User: Which surface of the head to tail adaptor does this nanobody cover?
Target: MGQLYADKEQMLKRYRAEDIADLTQDDETRLNAVLASTSALIDGYVAPRYRLPLQNKHDILTDAACDIAYYKLYYVDVPEGVRQRYEDAISLLKDIQSGKARLSEPTGTESSPRRKVFIKSQPRRFTNDMW
Starting nanobody: QVQLAETGGGLVQPGGARTLSCAASESISSIEIIGWYRQAPGKPRELVAEINSLGKTLYGDSLKGRFTISRDNAANTVNLQMNNLAPEDTALYYCNAILYRSKELYQYWGQGTQVTVSS

The predicted pose of the binder on its target:
């Protein structure tokens, strides 16, 4: 089972429902797929320093996931503000990856640089309550 | 039950080009997002490119416009055209697919294909 850093409810707290509906053409499966692909991207930045899945909820990761997902929903002509929030989210993730920003995680899961080999995995199922 | 098979890796000289293909065991038209990730030794995994079922693409921020992702529905592949390759592009490249079945999301990864850029 994969970790989702944000879901539809959290997107709706951050972005207007009408805007999301327009970008997804009211297709919730499209939104949820983008949120899942955003989680895969974030895992790549976090895994070098933290054991996944993360044990705590981190609002800064949820906010970053929402901004990355929202950027991904645009087809063309991404507004400057949307692009800037995407770039800021990526900058945060790079800071986490390098250790400049830290996540508060239980003992043995934080702040040690470690050699992390990304392991290709067997197919896995995402299960979430937002169907 | 979706199998993903990457092909097209190998040794290439700096400045060269290469096309990677990801073949899927199901129709790619039914897959919500197909993408390419890469991981170099000692480096974190990073997004290279992805394409959704509507044809919308997204590229990783370090690629400088050198890579192009596309769907080939007739061949049932998602292809990554890589141009002007440099040693920093040396990595294991993986295909990733996200799709729905019975209202649940599934994520699949290929085994990867190695691209090595050296003179």
């Amino acid at each position: 089972m994969g970790q989702l850093y944000a879901d539809k409810e959290q997107m709706l707290k951050r972005y207007r429902a009408e805007d999301i509906a327009d970008l997804t053409q009211d297709d919730e499966t499209r939104l949820n797929a983008v949120l899942a692909s955003t989680s895969a991207l974030i895992d790549g930045y976090v895994a070098p320093r933290y054991r996944l899945p993360l044990q705590n909820k981190h609002d800064i990761l949820t906010d970053a996931a929402c901004d990355i997902a929202y950027y991904k929903l645009y087809y063309v002509d991404v507004p400057e503000g949307v692009r800037q929030r995407y770039e800021d989210a990526i900058s945060l993730l790079k800071d986490i990856q390098s250790g400049k920003a830290r996540l508060s995680e239980p003992t043995g899961t934080e702040s040690s640089p470690r050699r992390k080999v990304f392991i290709k995995s067997q197919p896995r199922r995402f299960t979430n309550d937002m169907w | 039950q979706v199998q993903l098979a990457e092909t097209g890796g190998g040794l290439v000289q700096p400045g060269g080009a290469r096309t990677l293909s990801c073949a899927a065991s199901e129709s790619i038209s039914s897959i919500e997002i197909i993408g390419w990730y890469r991981q170099a030794p000692g480096k974190p995994r990073e997004l290279v490119a992805e394409i959704n079922s509507l044809g919308k693409t997204l590229y990783g921020d370090s690629l400088k416009g050198r890579f192009t992702i596309s769907r080939d529905n007739a061949a049932n592949t998602v292809n990554l055209q890589m141009n002007n390759l440099a040693p920093e592009d040396t990595a294991l490249y993986y295909c990733n697919a996200i799709l729905y079945r019975s209202k649940e999301l599934y994520q699949y990864w290929g085994q990867g294909t190695q691209v090595t850029v050296s003179s």

Advisor: Mainly the target's helical face from T29 to L41, the patch from Y71 to Y75, and part of its C-terminal tail. Nanobody numbering is sequential. All structures and effects of changes are inferred from predictions, not measured. Each trial alters the nanobody and is compared with the parent, the best design so far.

User: Does K56W make the nanobody less effective at binding?

Advisor: Yes, far less, as predicted. In CDR2, K56 hydrogen-bonds to the backbone of target K72 and Y74 and lies against Y74 and Y75. With tryptophan, no reliable binding position emerges.

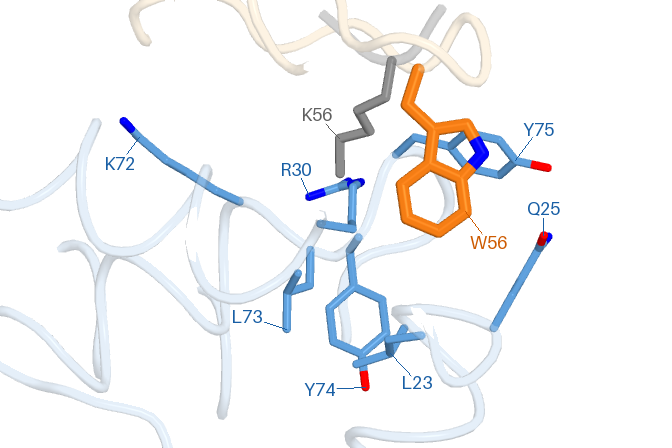
K56W near target K72, Y74 and Y75, with the old side chain gray, the new one orange and target residues blue. The close-ups each come from a single predicted structure, whose polar contacts are dashed; the text counts only contacts that most of the models share.

User: I'm tempted to drop K56F/Y100M. Would I miss a better binder?

Advisor: No, predicted binding falls steeply. F56 touches target Y75 but loses the backbone bonds. In CDR3, M100 keeps tyrosine's contact with target T29 but not its hydrogen bond to N32. The nanobody shifts, and a new bond from its E50 to target S37 does not compensate.

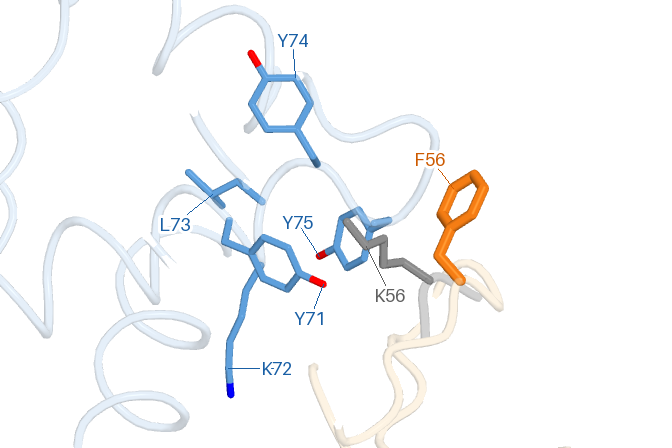
K56F beside target Y74 and Y75.

User: Categorise K56E: affinity-enhancing, reducing or neutral.

Advisor: Strongly reducing in the prediction, with no dependable placement. Lysine's amine probably suits the target's backbone carbonyls in a way that neither an acid nor an aromatic ring can.

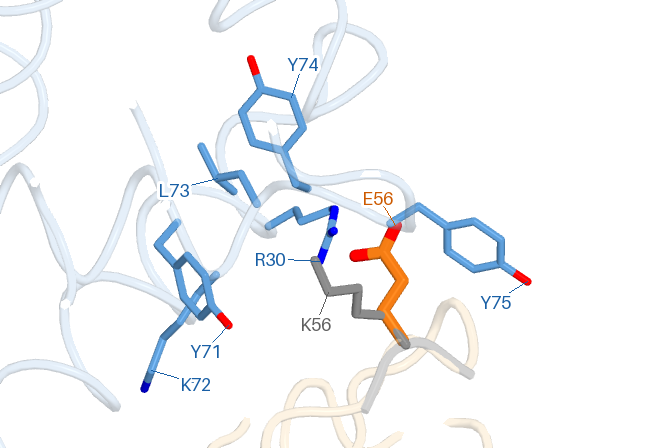
K56E overlaid on the parent's pose, near target K72, Y74 and Y75.

User: Does N52W/Y106D weaken binding?

Advisor: Yes, greatly, by prediction. In CDR2, N52 only grazes target R30, whereas tryptophan meets R30, V34, K72 and L73. In CDR3, D106 loses tyrosine's contact with target R125. The nanobody moves, its E50 gaining a bond to target S37 and its Y100 losing the one to N32. Either change could be responsible.

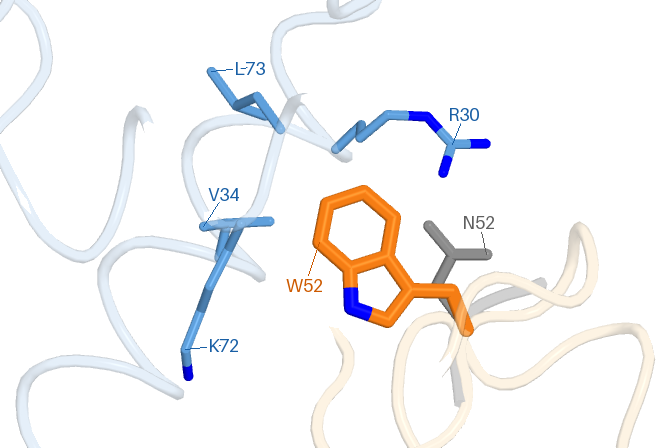
N52W among target R30, V34, K72 and L73.

User: Would skipping N52S mean missing a better binder?

Advisor: No, expected binding declines. Serine trades a faint contact with target R30 for one with Y75, and the pose shifts. Such weak contacts hardly explain the loss.

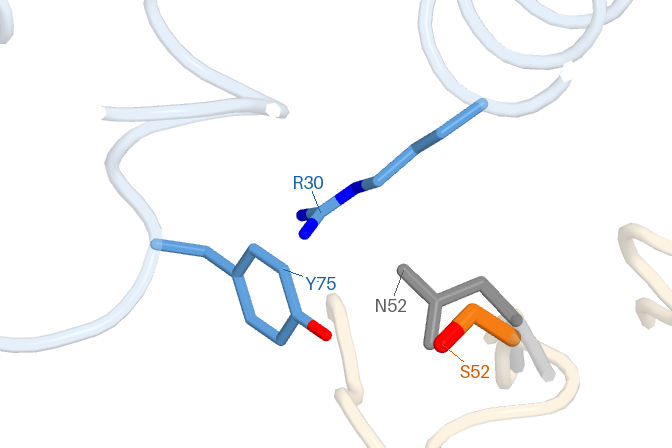
N52S with target R30 and Y75.

User: How would you classify Q107M?

Advisor: As affinity-enhancing in the prediction, so it joins the parent. In CDR3, Q107 makes a backbone hydrogen bond with target R124 and touches F126. Methionine instead rests on target A36 and A40, where a flexible nonpolar chain plausibly covers the small alanines well.

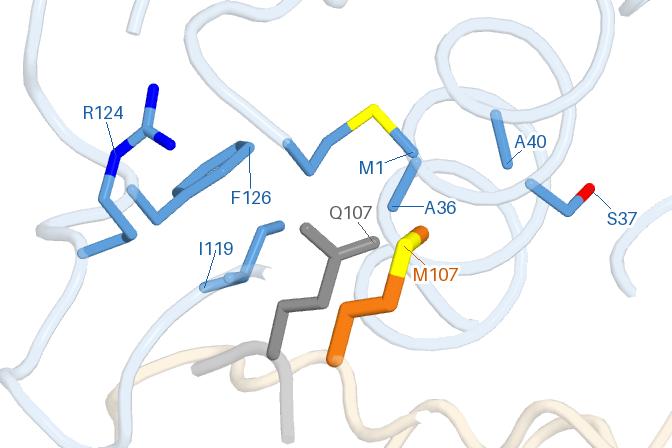
Q107M with target A36, A40, R124 and F126.

User: Is binding poorer with L105I?

Advisor: No, it is predicted to be about equal, and the parent stays. This CDR3 residue keeps target N32 and exchanges A33 for A36. Nanobody E32 and Y100 gain contacts while W109 loses one, so the differences may cancel.

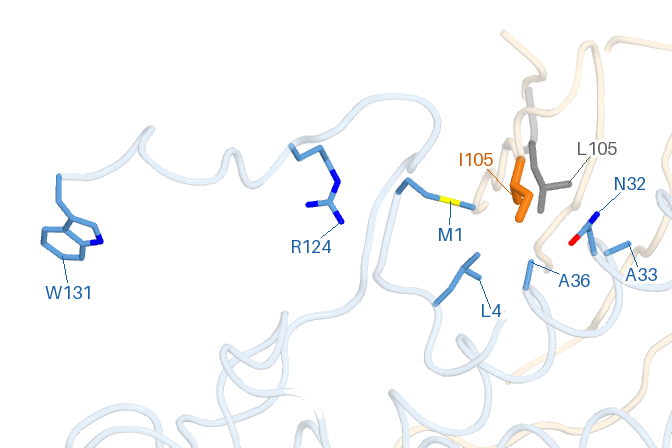
L105I near target N32, A33 and A36.

User: If I leave out L54R/L58I, do I lose a better binder?

Advisor: Yes, predicted binding improves, and both CDR2 changes enter the parent. R54 keeps leucine's contact with target R30 and adds a hydrogen bond to Q25. I58 stays against target K72 but leaves Y71, and the pose adjusts. The new bond may outweigh repulsion between the arginines, though neither change is tested alone.

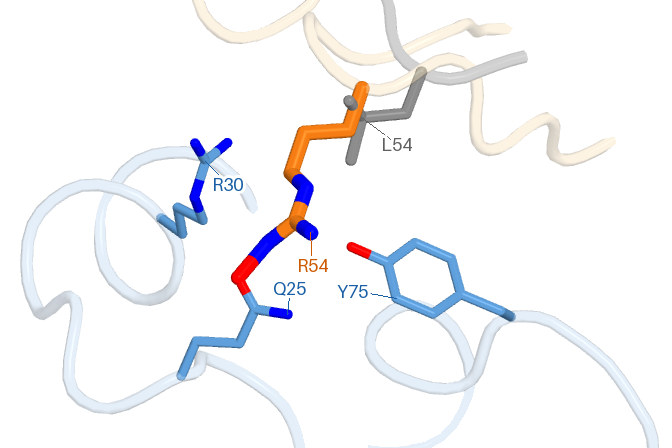
L54R with target Q25, R30 and Y75.

User: Which category fits R54N/I98Y?

Advisor: Sharply affinity-reducing, as modelled. N54 gives up target Q25 and R30 for Y75. In CDR3, I98 covers target A33, A36 and S37, while tyrosine misses A33. The nanobody shifts, and its framework R45 loses a hydrogen bond to the backbone of target A40. The ring may be too bulky, but losing arginine could matter too.

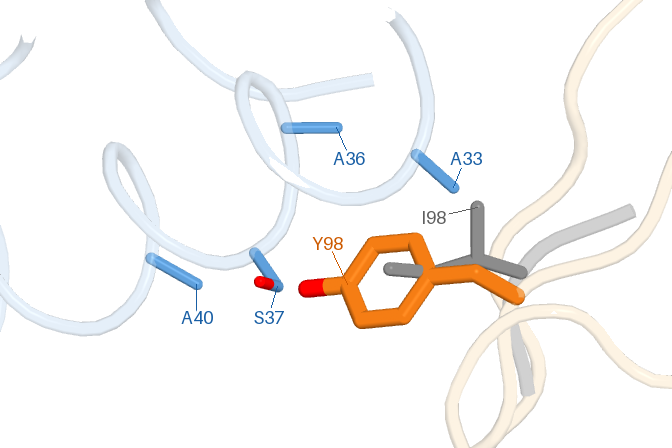
I98Y beside target A33, A36 and S37.

User: Does E32K/E104L impair binding?

Advisor: Yes, severely in the prediction, which finds no credible pose. In the parent, CDR1's E32 touches target A33, and CDR3's E104 has no stable partner. Removing both acids and adding a base may be unfavorable near target R30, although the contacts do not establish that.

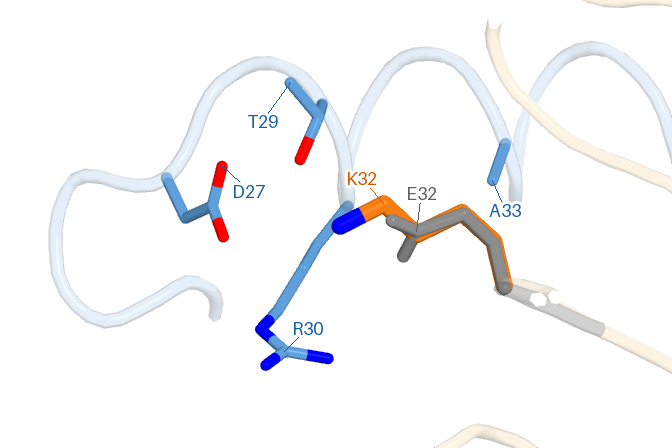
E32K overlaid on the parent's pose, near target T29, R30 and A33.

User: Would discarding N52L cost me an improvement?

Advisor: No, computed binding is about the same, so the parent stands. Asparagine has no steady partner here, while leucine reaches target K72. As the pose shifts, nanobody K56 gains a bond to the backbone of target Y71, but framework P44 and W109 lose contacts with target Q97 and A40, respectively.

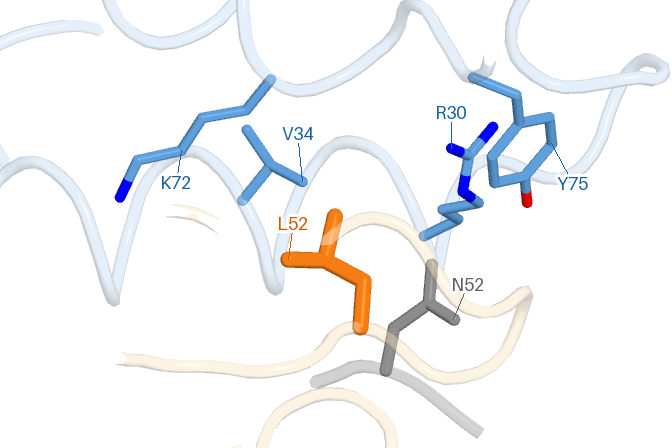
N52L near target K72 and Y75.

User: Enhancing, reducing or neutral: I98V/Y106H?

Advisor: Reducing, by prediction. Valine keeps target A33 but loses A36 and S37, and the nanobody moves. Y106 has no lasting contact in this parent, and histidine merely brushes target R124. Poorer coverage of the helix is a likely, though unisolated, cause.

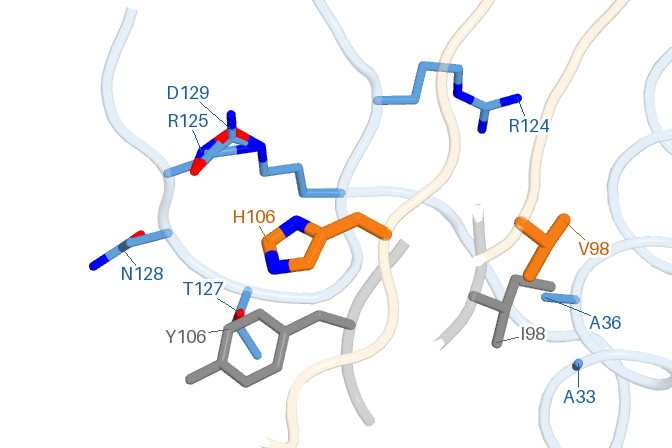
I98V/Y106H with target A33, A36 and R124.

User: Is R54T/L105Q a less effective binder?

Advisor: Yes, predicted binding is far weaker, without a trustworthy pose. Threonine is probably too short for arginine's bond to target Q25, and glutamine puts a polar group where leucine meets target N32, A33 and W131.

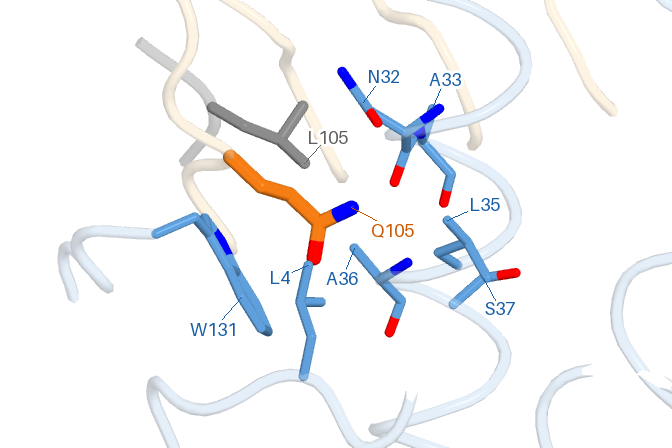
L105Q overlaid on the parent's pose, near target N32, A33 and W131.

User: I'm inclined to drop E50R. Would I miss anything better?

Advisor: No, expected binding drops sharply, and the nanobody finds no settled position. In CDR2, E50 forms a salt bridge with target K72. Arginine presumably turns that attraction into repulsion.

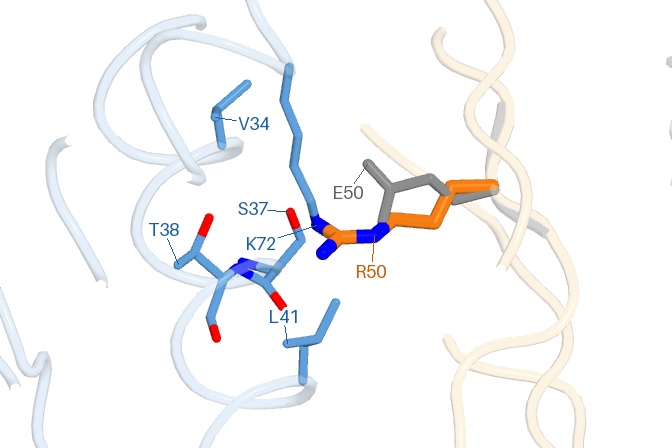
E50R overlaid on the parent's pose, near target S37 and K72.

User: How does E32G/I58V classify?

Advisor: As heavily affinity-reducing in the prediction, with the placement uncertain. Glycine removes the side chain beside target A33 and may loosen CDR1, while valine shortens the one against target K72. Their effects cannot be separated.

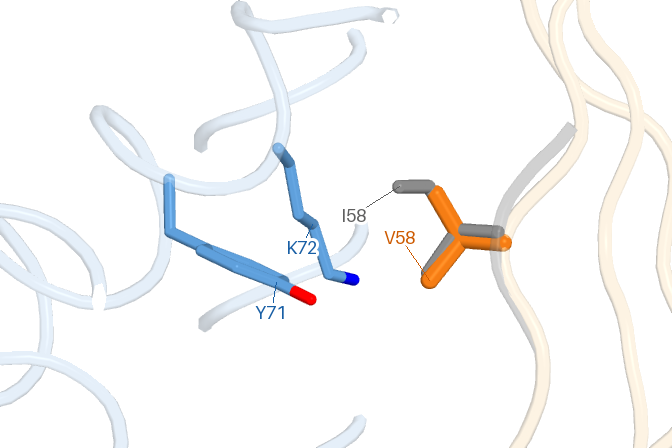
I58V beside target Y71 and K72.

User: Does I33T/Y108G reduce binding?

Advisor: Yes, by a large predicted margin. In CDR1, I33 sits against target A33 and V34, but threonine scarcely reaches A33. In CDR3, Y108 has no steady contact, and glycine only skims target T127 and N128. The pose shifts, taking nanobody L105 off target N32. Lost nonpolar contact or a floppier loop could be responsible.

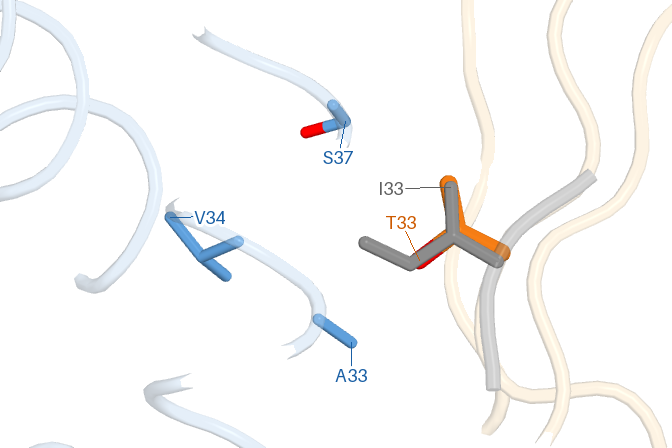
I33T near target A33, V34 and S37.

User: Would omitting I33W/L105K mean passing up a better binder?

Advisor: No, modelled binding is much worse, with no convincing arrangement. Tryptophan may crowd target A33 and V34, while lysine brings charge to leucine's largely nonpolar site by target A33 and W131.

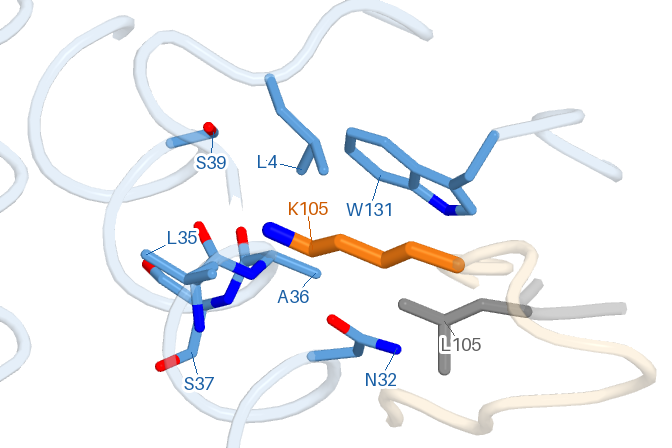
L105K overlaid on the parent's pose, near target N32, A36 and W131.

User: Where does I33P/I58F fall?

Advisor: It is predicted to reduce affinity. Proline leaves target A33 and V34 for S37, while F58 extends beyond target K72 to L41, Y71 and Y86. The nanobody shifts, its Y37 bonding to the backbone of target L41 and its Y100 losing the bond to N32. The broader contact apparently fails to offset the losses.

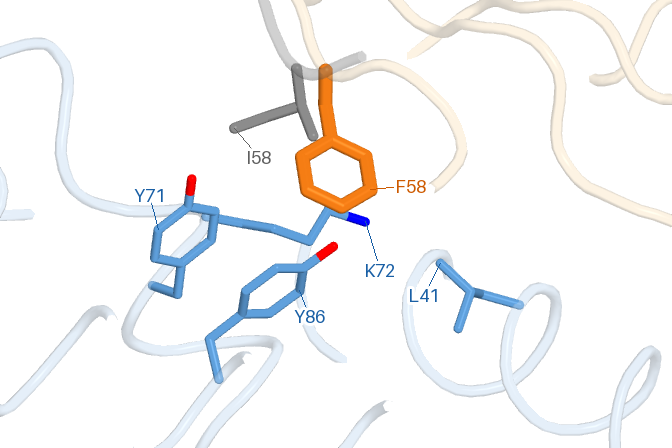
I58F among target L41, Y71, K72 and Y86.

User: Which design is best overall?

Advisor: The one carrying L54R/L58I/Q107M, predicted to bind far better than the start, with a confidently modelled interface.
Final nanobody: QVQLAETGGGLVQPGGARTLSCAASESISSIEIIGWYRQAPGKPRELVAEINSRGKTIYGDSLKGRFTISRDNAANTVNLQMNNLAPEDTALYYCNAILYRSKELYMYWGQGTQVTVSS

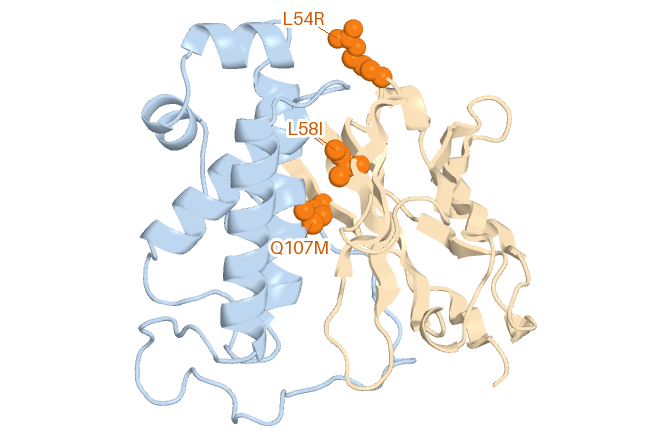
The final complex, with the target pale blue, the nanobody pale orange and side chains that differ from the start as orange spheres.

User: What does this target want from a binder?

Advisor: The predictions favor moderately sized nonpolar side chains along the target helix from A33 to L41: nanobody I33, I98, M107 and leucine or isoleucine at 105, supported by framework Y37, L47 and W109.

Around these, they favor an acid at nanobody position 50 for target K72, and lysine at 56 for the backbone around target Y74. The best design also pairs nanobody R54 with target Q25, I58 with K72, Y100 with N32, R45 with the A40 backbone and D61 with K94.

The clearest things to avoid are reversing the charge at nanobody 50 or 56, an aromatic at 56, and serine at 52, where leucine is tolerated. Replacing nanobody E32, I33 or I98, or making 105 polar, also looks unfavorable, though that evidence comes only from paired changes.